# Side-chain replacements in a minibinder against an HTH arsR-type domain-containing protein

The starting design is a helical minibinder of 89 residues, modelled against an HTH arsR-type domain-containing protein. All structures and outcomes here are computational predictions, assessed at the interface rather than measured.

Target sequence: MTADEAETAARMFKALGDPVRLRLFSSVASHEGGEACVCDISDVGVSQPTVSHHLKKLKEAGLLTSERRGTWVYYRVQPSVLAAMGRLLAPTPTPTPAPAETPAPVPAA

Starting design: GEDEEADRQLAELAEDESPEDRRILKRFVSELMTFIKRLKAQGITDQAELKRQAKANLARLIAEVGEEKVADSVLVRAQLMMAWFVRNL

Here is the predicted structure of the unmutated complex.
Amino acid sequence: MTADEAETAARMFKALGDPVRLRLFSSVASHEGGEACVCDISDVGVSQPTVSHHLKKLKEAGLLTSERRGTWVYYRVQPSVLAAMGRLLAPTPTPTPAPAETPAPVPAA
Amino acid sequence: GEDEEADRQLAELAEDESPEDRRILKRFVSELMTFIKRLKAQGITDQAELKRQAKANLARLIAEVGEEKVADSVLVRAQLMMAWFVRNL
């Protein structure tokens, strides 16, 4: 991992390190196709200006994109970004032990 | 009242809002609130129906101003307030 990749990933994790932003992100991600009209985002128990501010933060971190479709604004989860974060969090695969061999039985004493 | 709640919500708006954008947003929020209250007073309580009609009303307001004159931030905030009014008024 390069220093630039670490800096980018750190900004994304920092943006998700807030319970309200995590719930908003999850709300968008749970909609079909990973996208939602802003009017369909789940109530997360904070004021609507606060919701708008958090959506802006998630977008600035690169976790969401937004698109104006006529009079409506849609937010979408960036699937490639999630995949990259998932690869960073996944453990390096342990080399697979030789498959299909049952150890020989221990000889009876 | 409801105008006071709309004003409180508007007072919490983003730091980068222009005076024109705030004026447009305040108009949209006020008109949406009045419209949704009217629907509920008429006995319309189904959330999907309220949202459908509120969306149509907001689209009309945007068209009256001119779609290109309404900033994306105003659209986002108006749509969030609309959804809040549908749920909570």
């Amino acid at each position: 991992m390069t220093a630039d990749e670490a800096e980018t990933a750190a900004r994304m994790f920092k943006a998700l390190g807030d319970p309200v932003r995590l719930r908003l992100f999850s709300s968008v991600a749970s909609h079909e196709g990973g996208e939602a009209c802003v009017c369909d985002i789940s109530d997360v128990g904070v004021s609507q200006p606060t919701v708008s501010h958090h959506l802006k933060k998630l977008k600035e971190a690169g976790l969401l994109t937004s698109e104006r479709r006529g009079t409506w604004v849609y937010y979408r989860v960036q699937p490639s970004v999630l995949a990259a974060m998932g690869r960073l969090l996944a453990p390096t695969p342990t080399p697979t032990p030789a498959p299909a061999e049952t150890p020989a039985p221990v000889p009876a004493a | 009242g409801e105008d006071e709640e709309a004003d409180r919500q508007l007072a919490e708006l983003a730091e980068d809002e222009s005076p024109e954008d705030r004026r447009i947003l305040k108009r949209f929020v006020s008109e949406l609130m009045t419209f949704i209250k009217r629907l509920k007073a008429q006995g319309i309580t189904d959330q999907a129906e309220l949202k459908r009609q509120a969306k149509a009303n907001l689209a009309r307001l945007i068209a009256e101003v001119g779609e290109e004159k309404v900033a994306d931030s105003v659209l986002v905030r108006a749509q969030l307030m609309m959804a809040w009014f549908v749920r909570n008024l």

The binder's fourth helix lies across target V38, C39, V51, W72 and V73, with salt bridges from binder D72 to target R68 and from binder R87 to target D43. Helix 3 meets target C39, D40, T71 and W72, the following loop hydrogen-bonds to target R68, and helix 1 rests against target P49.

Each variant is built on, and compared with, the best design so far, called the incumbent. Residues belong to the binder unless marked as the target's.

## 1. L13M/L80K

With L13M/L80K, predicted binding is far weaker, and the starting design stays. L80 in helix 4 lies against target V38, V51 and S52, whereas lysine retains only target V51. In helix 1, M13 loses the leucine's contact with target P49. A charge beside valines is plausibly costly, though either replacement could contribute.

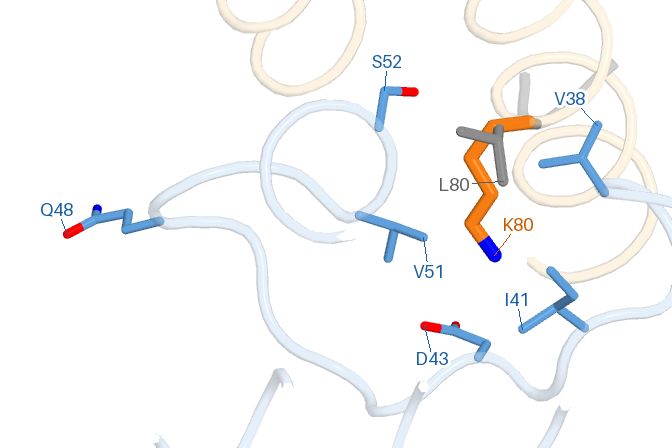
L80K, with the old side chain in gray, the new in orange, and target residues including V38, V51 and S52 in blue. Throughout, dashed lines are the polar contacts of just the one model drawn; only those that persist from model to model count as bonds in the text.

## 2. E12M/K55M

E12M/K55M scores below the incumbent and is dropped. M12 gains a contact with target P49, while M55 in helix 3 keeps target W72 but loses target C39. Removing a positive charge near target D40 may outweigh the added packing.

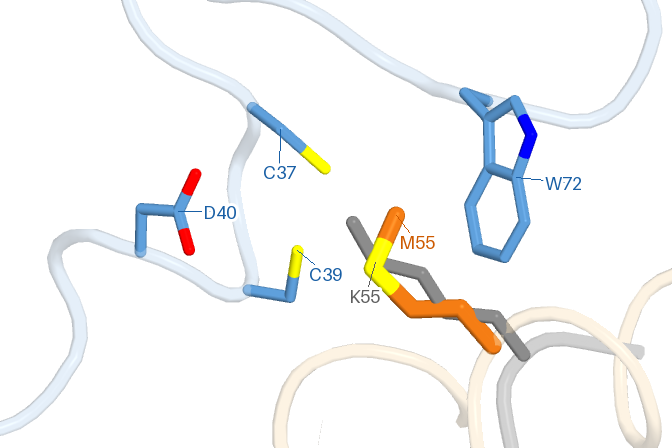
K55M beside target C39, D40 and W72.

## 3. D72W/L80N

D72W/L80N brings a large predicted loss and is discarded. The complex cannot be modelled reliably, so the new contacts are unknown. The replacements remove the aspartate that pairs with target R68 and the leucine that covers target V38 and V51, and either might matter.

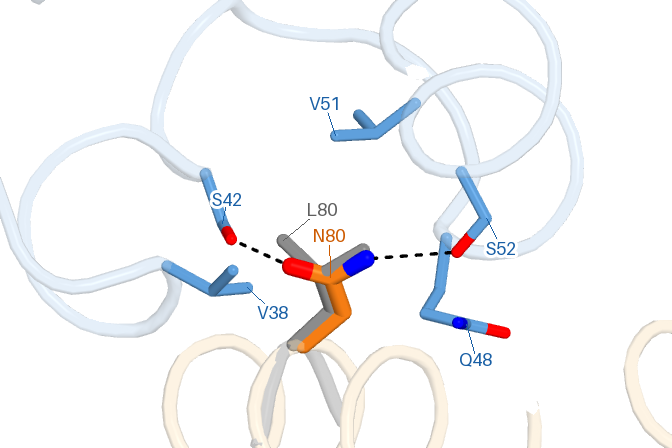
L80N near target V38, Q48, V51 and S52.

## 4. E12D/E67D

E12D/E67D leaves predicted affinity about the same, so the incumbent stands. D12 only grazes target P49. In the loop, D67 loses the glutamate's contacts with target T71 but preserves the hydrogen bond to target R68, which uses the binder's backbone and so need not depend on side-chain length.

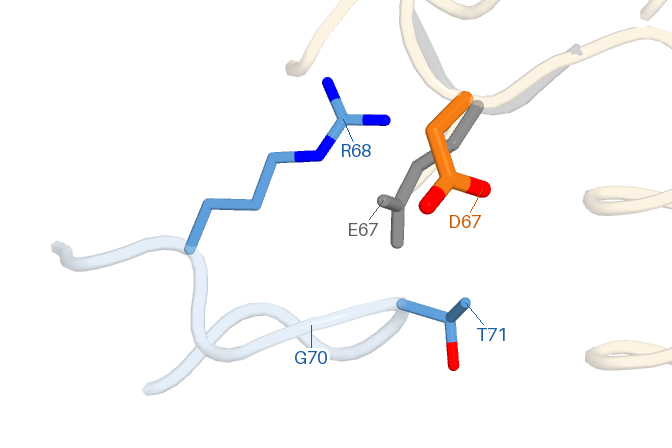
E67D alongside target R68, G70 and T71.

## 5. I62V/Q79N

Predicted affinity is higher for I62V/Q79N, which becomes the incumbent. V62 in helix 3 largely withdraws from target T71. N79 in helix 4 still meets target V38 and W72 and hydrogen-bonds to the backbone of target T71, but no longer to that of target V73. L58 and L75 now reach target T71, so the smaller side chains may let their neighbours settle closer. Neither replacement can be credited alone.

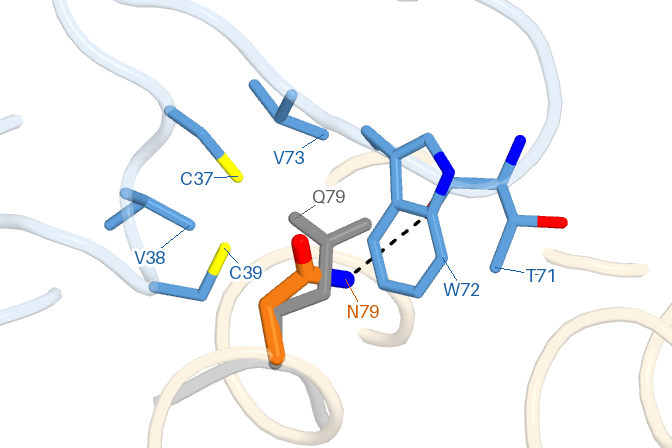
Q79N among target V38, T71, W72 and V73.

## 6. Q9D/N79Q

Q9D/N79Q scores about level with the incumbent and is not kept. Glutamine restores the hydrogen bond to the backbone of target V73, while D9 in helix 1 gives up a contact with target S47. L13 gains target H53 and K55 gains target C39, but L58 leaves target T71. These shifts may cancel out.

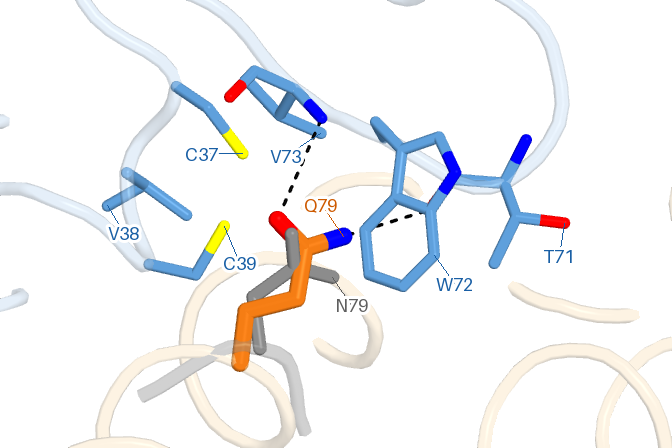
N79Q with target V38, T71, W72 and V73.

## 7. E67Q/L75E

E67Q/L75E is expected to hurt binding and is set aside. Q67 adds a hydrogen bond to the backbone of target G70. E75 in helix 4 forms a salt bridge with target R68 but loses target V73, while L58 leaves target W72 and K51 loses its hydrogen bond to target C39. The new polar contacts apparently fail to repay these losses.

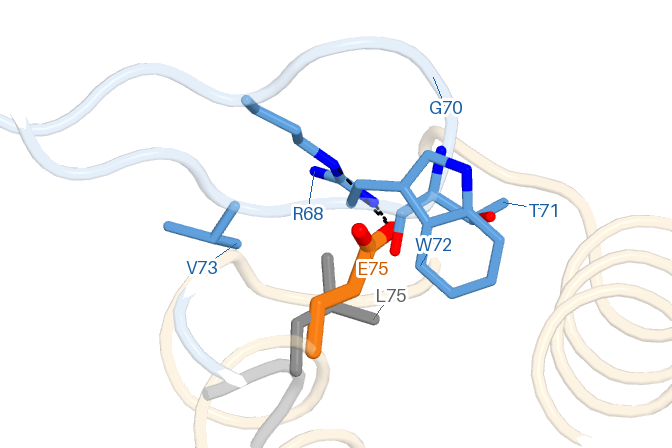
L75E next to target R68, T71 and V73.

## 8. N79L/L80H

N79L/L80H scores far below the incumbent, which remains. L79 lies against target V38, W72 and V73, but its side chain cannot hydrogen-bond to target T71, and L58 loses target T71 and W72. H80 keeps target V51 while losing target V38, Q48 and S52. The resemblance to L80K suggests that a polar side chain fits this site poorly.

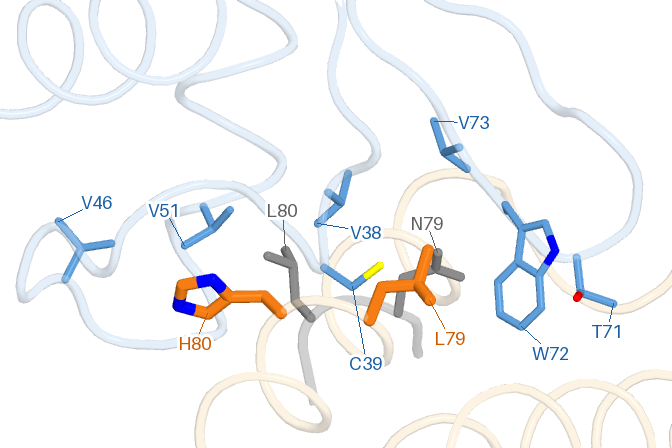
N79L/L80H amid target V38, V51, T71, W72 and V73.

## 9. E67D/L75M

Predicted binding is essentially unchanged by E67D/L75M, and neither is retained. D67 adds a salt bridge to target R68. M75 loses that arginine but still covers target T71 and V73, so methionine may preserve enough of leucine's nonpolar packing.

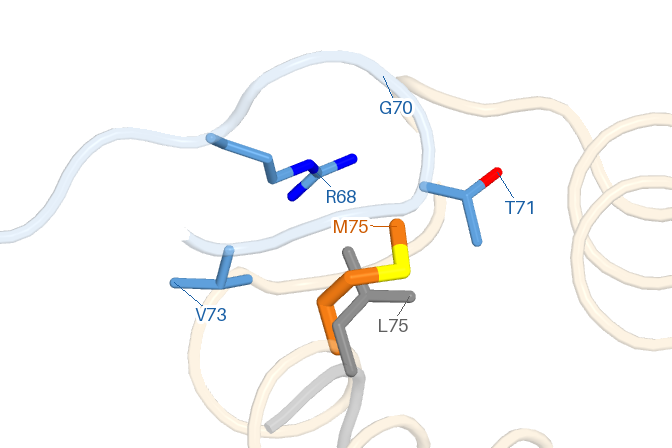
L75M beside target R68, T71 and V73.

## 10. D72S/N79Q

D72S/N79Q gives a predicted gain and is carried forward. S72 exchanges the salt bridge with target R68 for a hydrogen bond, Q79 makes the same contacts as the asparagine, and L13 gains target Q48 and P49. Since N79Q brings no gain in variant 6, the serine may be responsible, although Q9D could mask a benefit there.

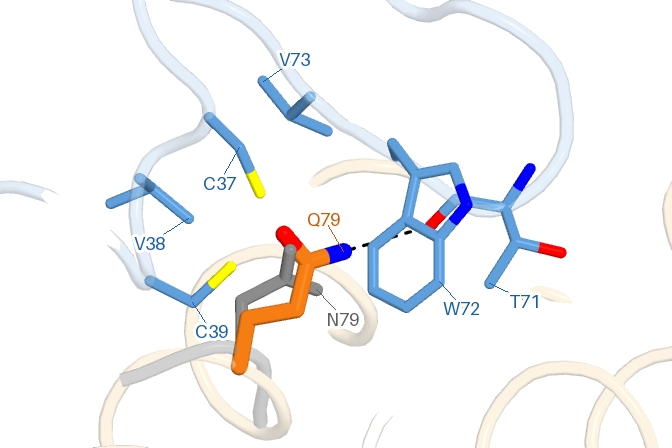
N79Q near target V38, T71 and W72.

## 11. W84S/R87N

Predicted affinity is much lower with W84S/R87N, and the incumbent holds. Near the end of helix 4, N87 scarcely reaches target D43, where the long, charged arginine supplies packing and a salt bridge. S84 still touches target Q48, but offers less surface than tryptophan. R8 gains target P49, while Q9 and L13 lose contacts with target S47 to P49. Lost charge and lost bulk may both contribute.

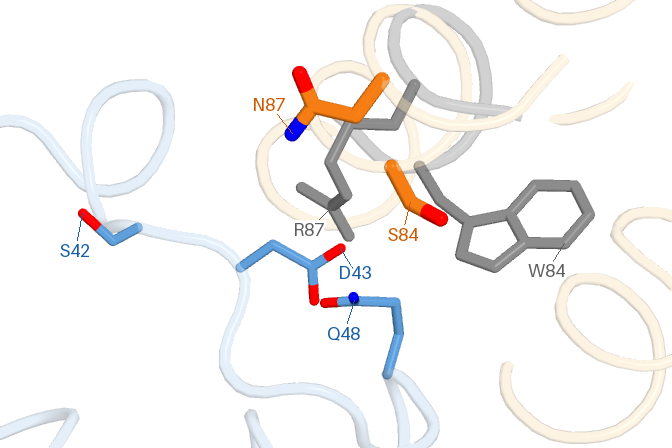
W84S/R87N with target S42, D43 and Q48.

## 12. I36V/R77K

I36V/R77K scores above the incumbent and takes its place. Position 36 in helix 2 has no persistent target contact with either side chain, and K77 in helix 4, like the arginine, only brushes target S52. The contacts do not explain this gain.

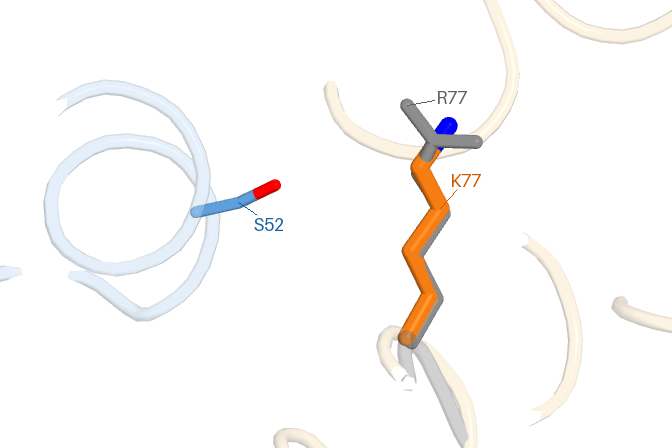
R77K near target S52.

## 13. L75N/Q79I

L75N/Q79I makes little difference to predicted affinity and is not adopted. N75 trades packing for hydrogen bonds to the backbone of target G70 and T71. Conversely, I79 loses the hydrogen bond to target T71 and lies against target V38, C39 and W72. The two positions appear to exchange polar and nonpolar roles, perhaps compensating for each other.

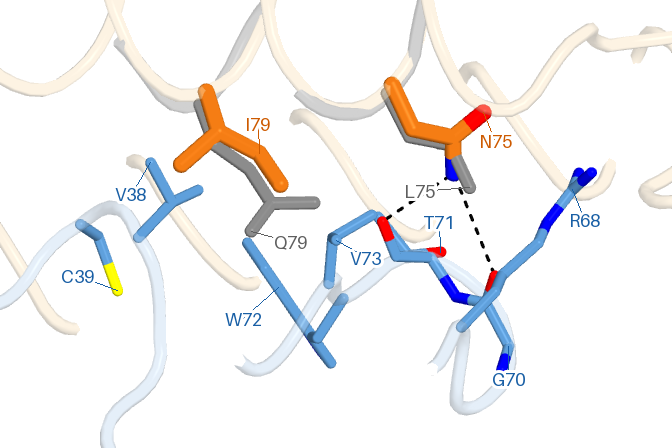
L75N/Q79I among target V38, C39, G70, T71 and W72.

## 14. L13R/L80I

Predicted binding is weaker with L13R/L80I, so both leucines stay. I80 keeps the leucine's contacts, but R13 loses target Q48 and P49, and Q9 releases target S47 to P49. A salt bridge appears between D7 and target K57. Disturbance of helix 1 seems the likelier cause, although isoleucine's different branching could also cost something.

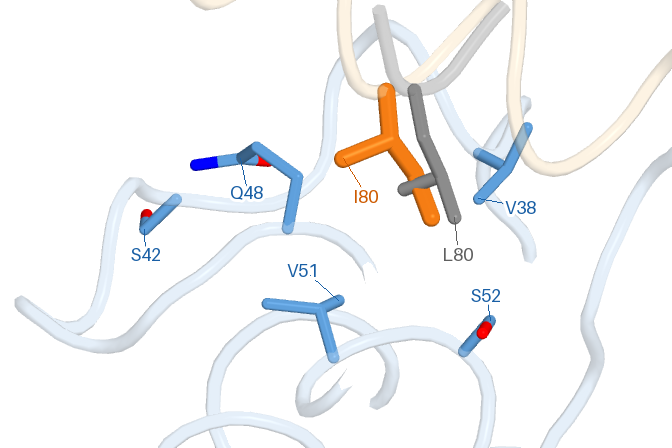
L80I beside target V38, Q48, V51 and S52.

## 15. E12K/E67D

E12K/E67D is predicted to be roughly neutral, leaving the incumbent in place. Position 12 touches target P49 with either charge. D67 exchanges contact with target G70 for a salt bridge to target R68, which, as in variant 9, brings no evident benefit.

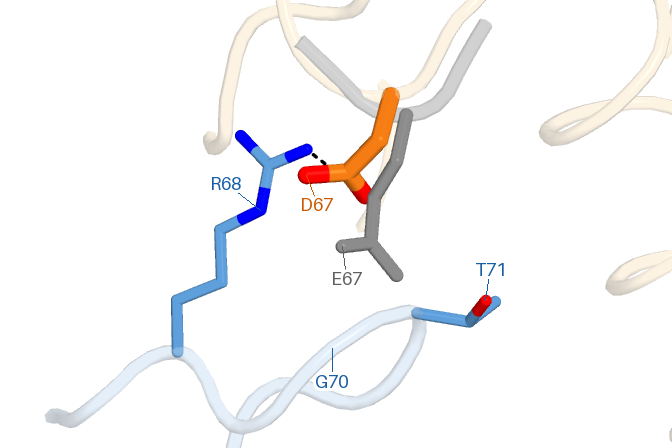
E67D with target R68, G70 and T71.

## 16. Q9L/K55L

Q9L/K55L is expected to hurt binding greatly and is rejected. L9 keeps target P49 but loses target S47 and the hydrogen bond to the backbone of target Q48. L55 keeps target W72 but cannot form the lysine's salt bridge with target D40. L58 also leaves target T71 and W72. New contacts elsewhere, including A59 with target T71, seem unable to make up for the polar groups removed.

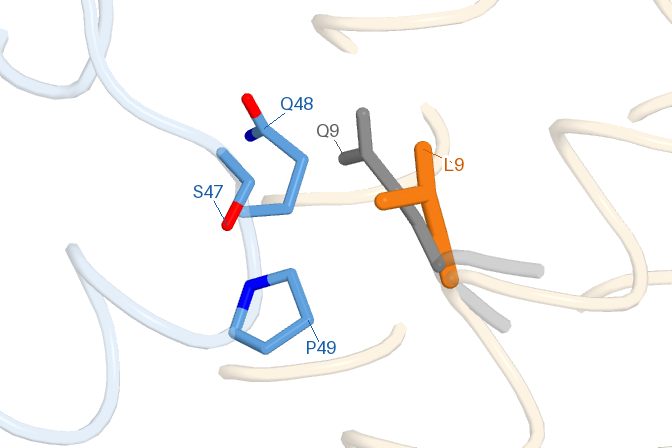
Q9L alongside target S47, Q48 and P49.

## 17. T34K/A59D

T34K/A59D scores on a par with the incumbent and is not taken forward. Position 34 in helix 2 makes no lasting target contact either way. In helix 3, D59 hydrogen-bonds to target T71 and lies against target W72, both of which alanine hardly reaches, and Q79 gains a hydrogen bond to the backbone of target V73. The cost of stripping water from aspartate may offset these additions.

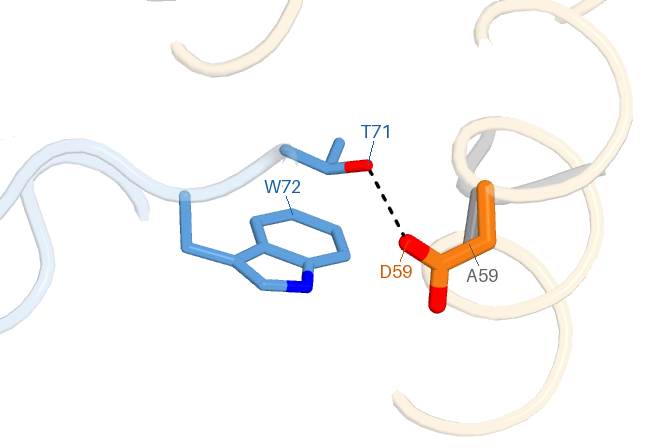
A59D next to target T71 and W72.

## The best design and what the target favors

The best design is variant 12, which carries I36V/I62V/D72S/R77K and has far stronger predicted binding than the start. Position 79 ends as the original glutamine.

Final design: GEDEEADRQLAELAEDESPEDRRILKRFVSELMTFVKRLKAQGITDQAELKRQAKANLARLVAEVGEEKVASSVLVKAQLMMAWFVRNL

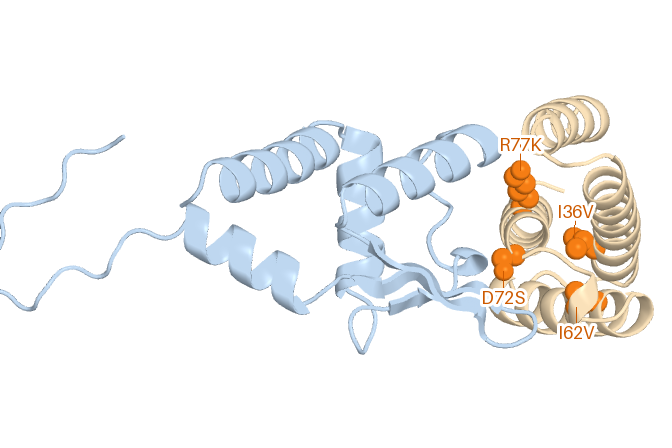
The final complex, with the target in pale blue, the binder in pale orange, and side chains that differ from the start as orange spheres.

Because replacements come in pairs, preferences at single positions remain inferences. The predictions favor a nonpolar centre on helix 4, with L80 against target V38 and V51. Beside it, Q79 or N79 combines packing with a hydrogen bond to the target backbone, while L75 or M75 covers target V73. Exchanging these roles through L75N/Q79I is tolerated.

Around this centre, the predictions favor long, positive side chains facing the target's acids: K51 and K55 at target D40, and R87 at target D43, with bulky W84 nearby. Helix 1 is best served by a hydrogen-bonding Q9 and a nonpolar L13 against target S47 to P49. The smaller V62 and neutral S72 accompany gains, whereas extra salt bridges to target R68 show no advantage.

The changes to avoid, by these predictions, are polar or charged residues at position 80, charge at positions 13 and 75, nonpolar replacements for Q9 and K55, and shortening W84 and R87 together.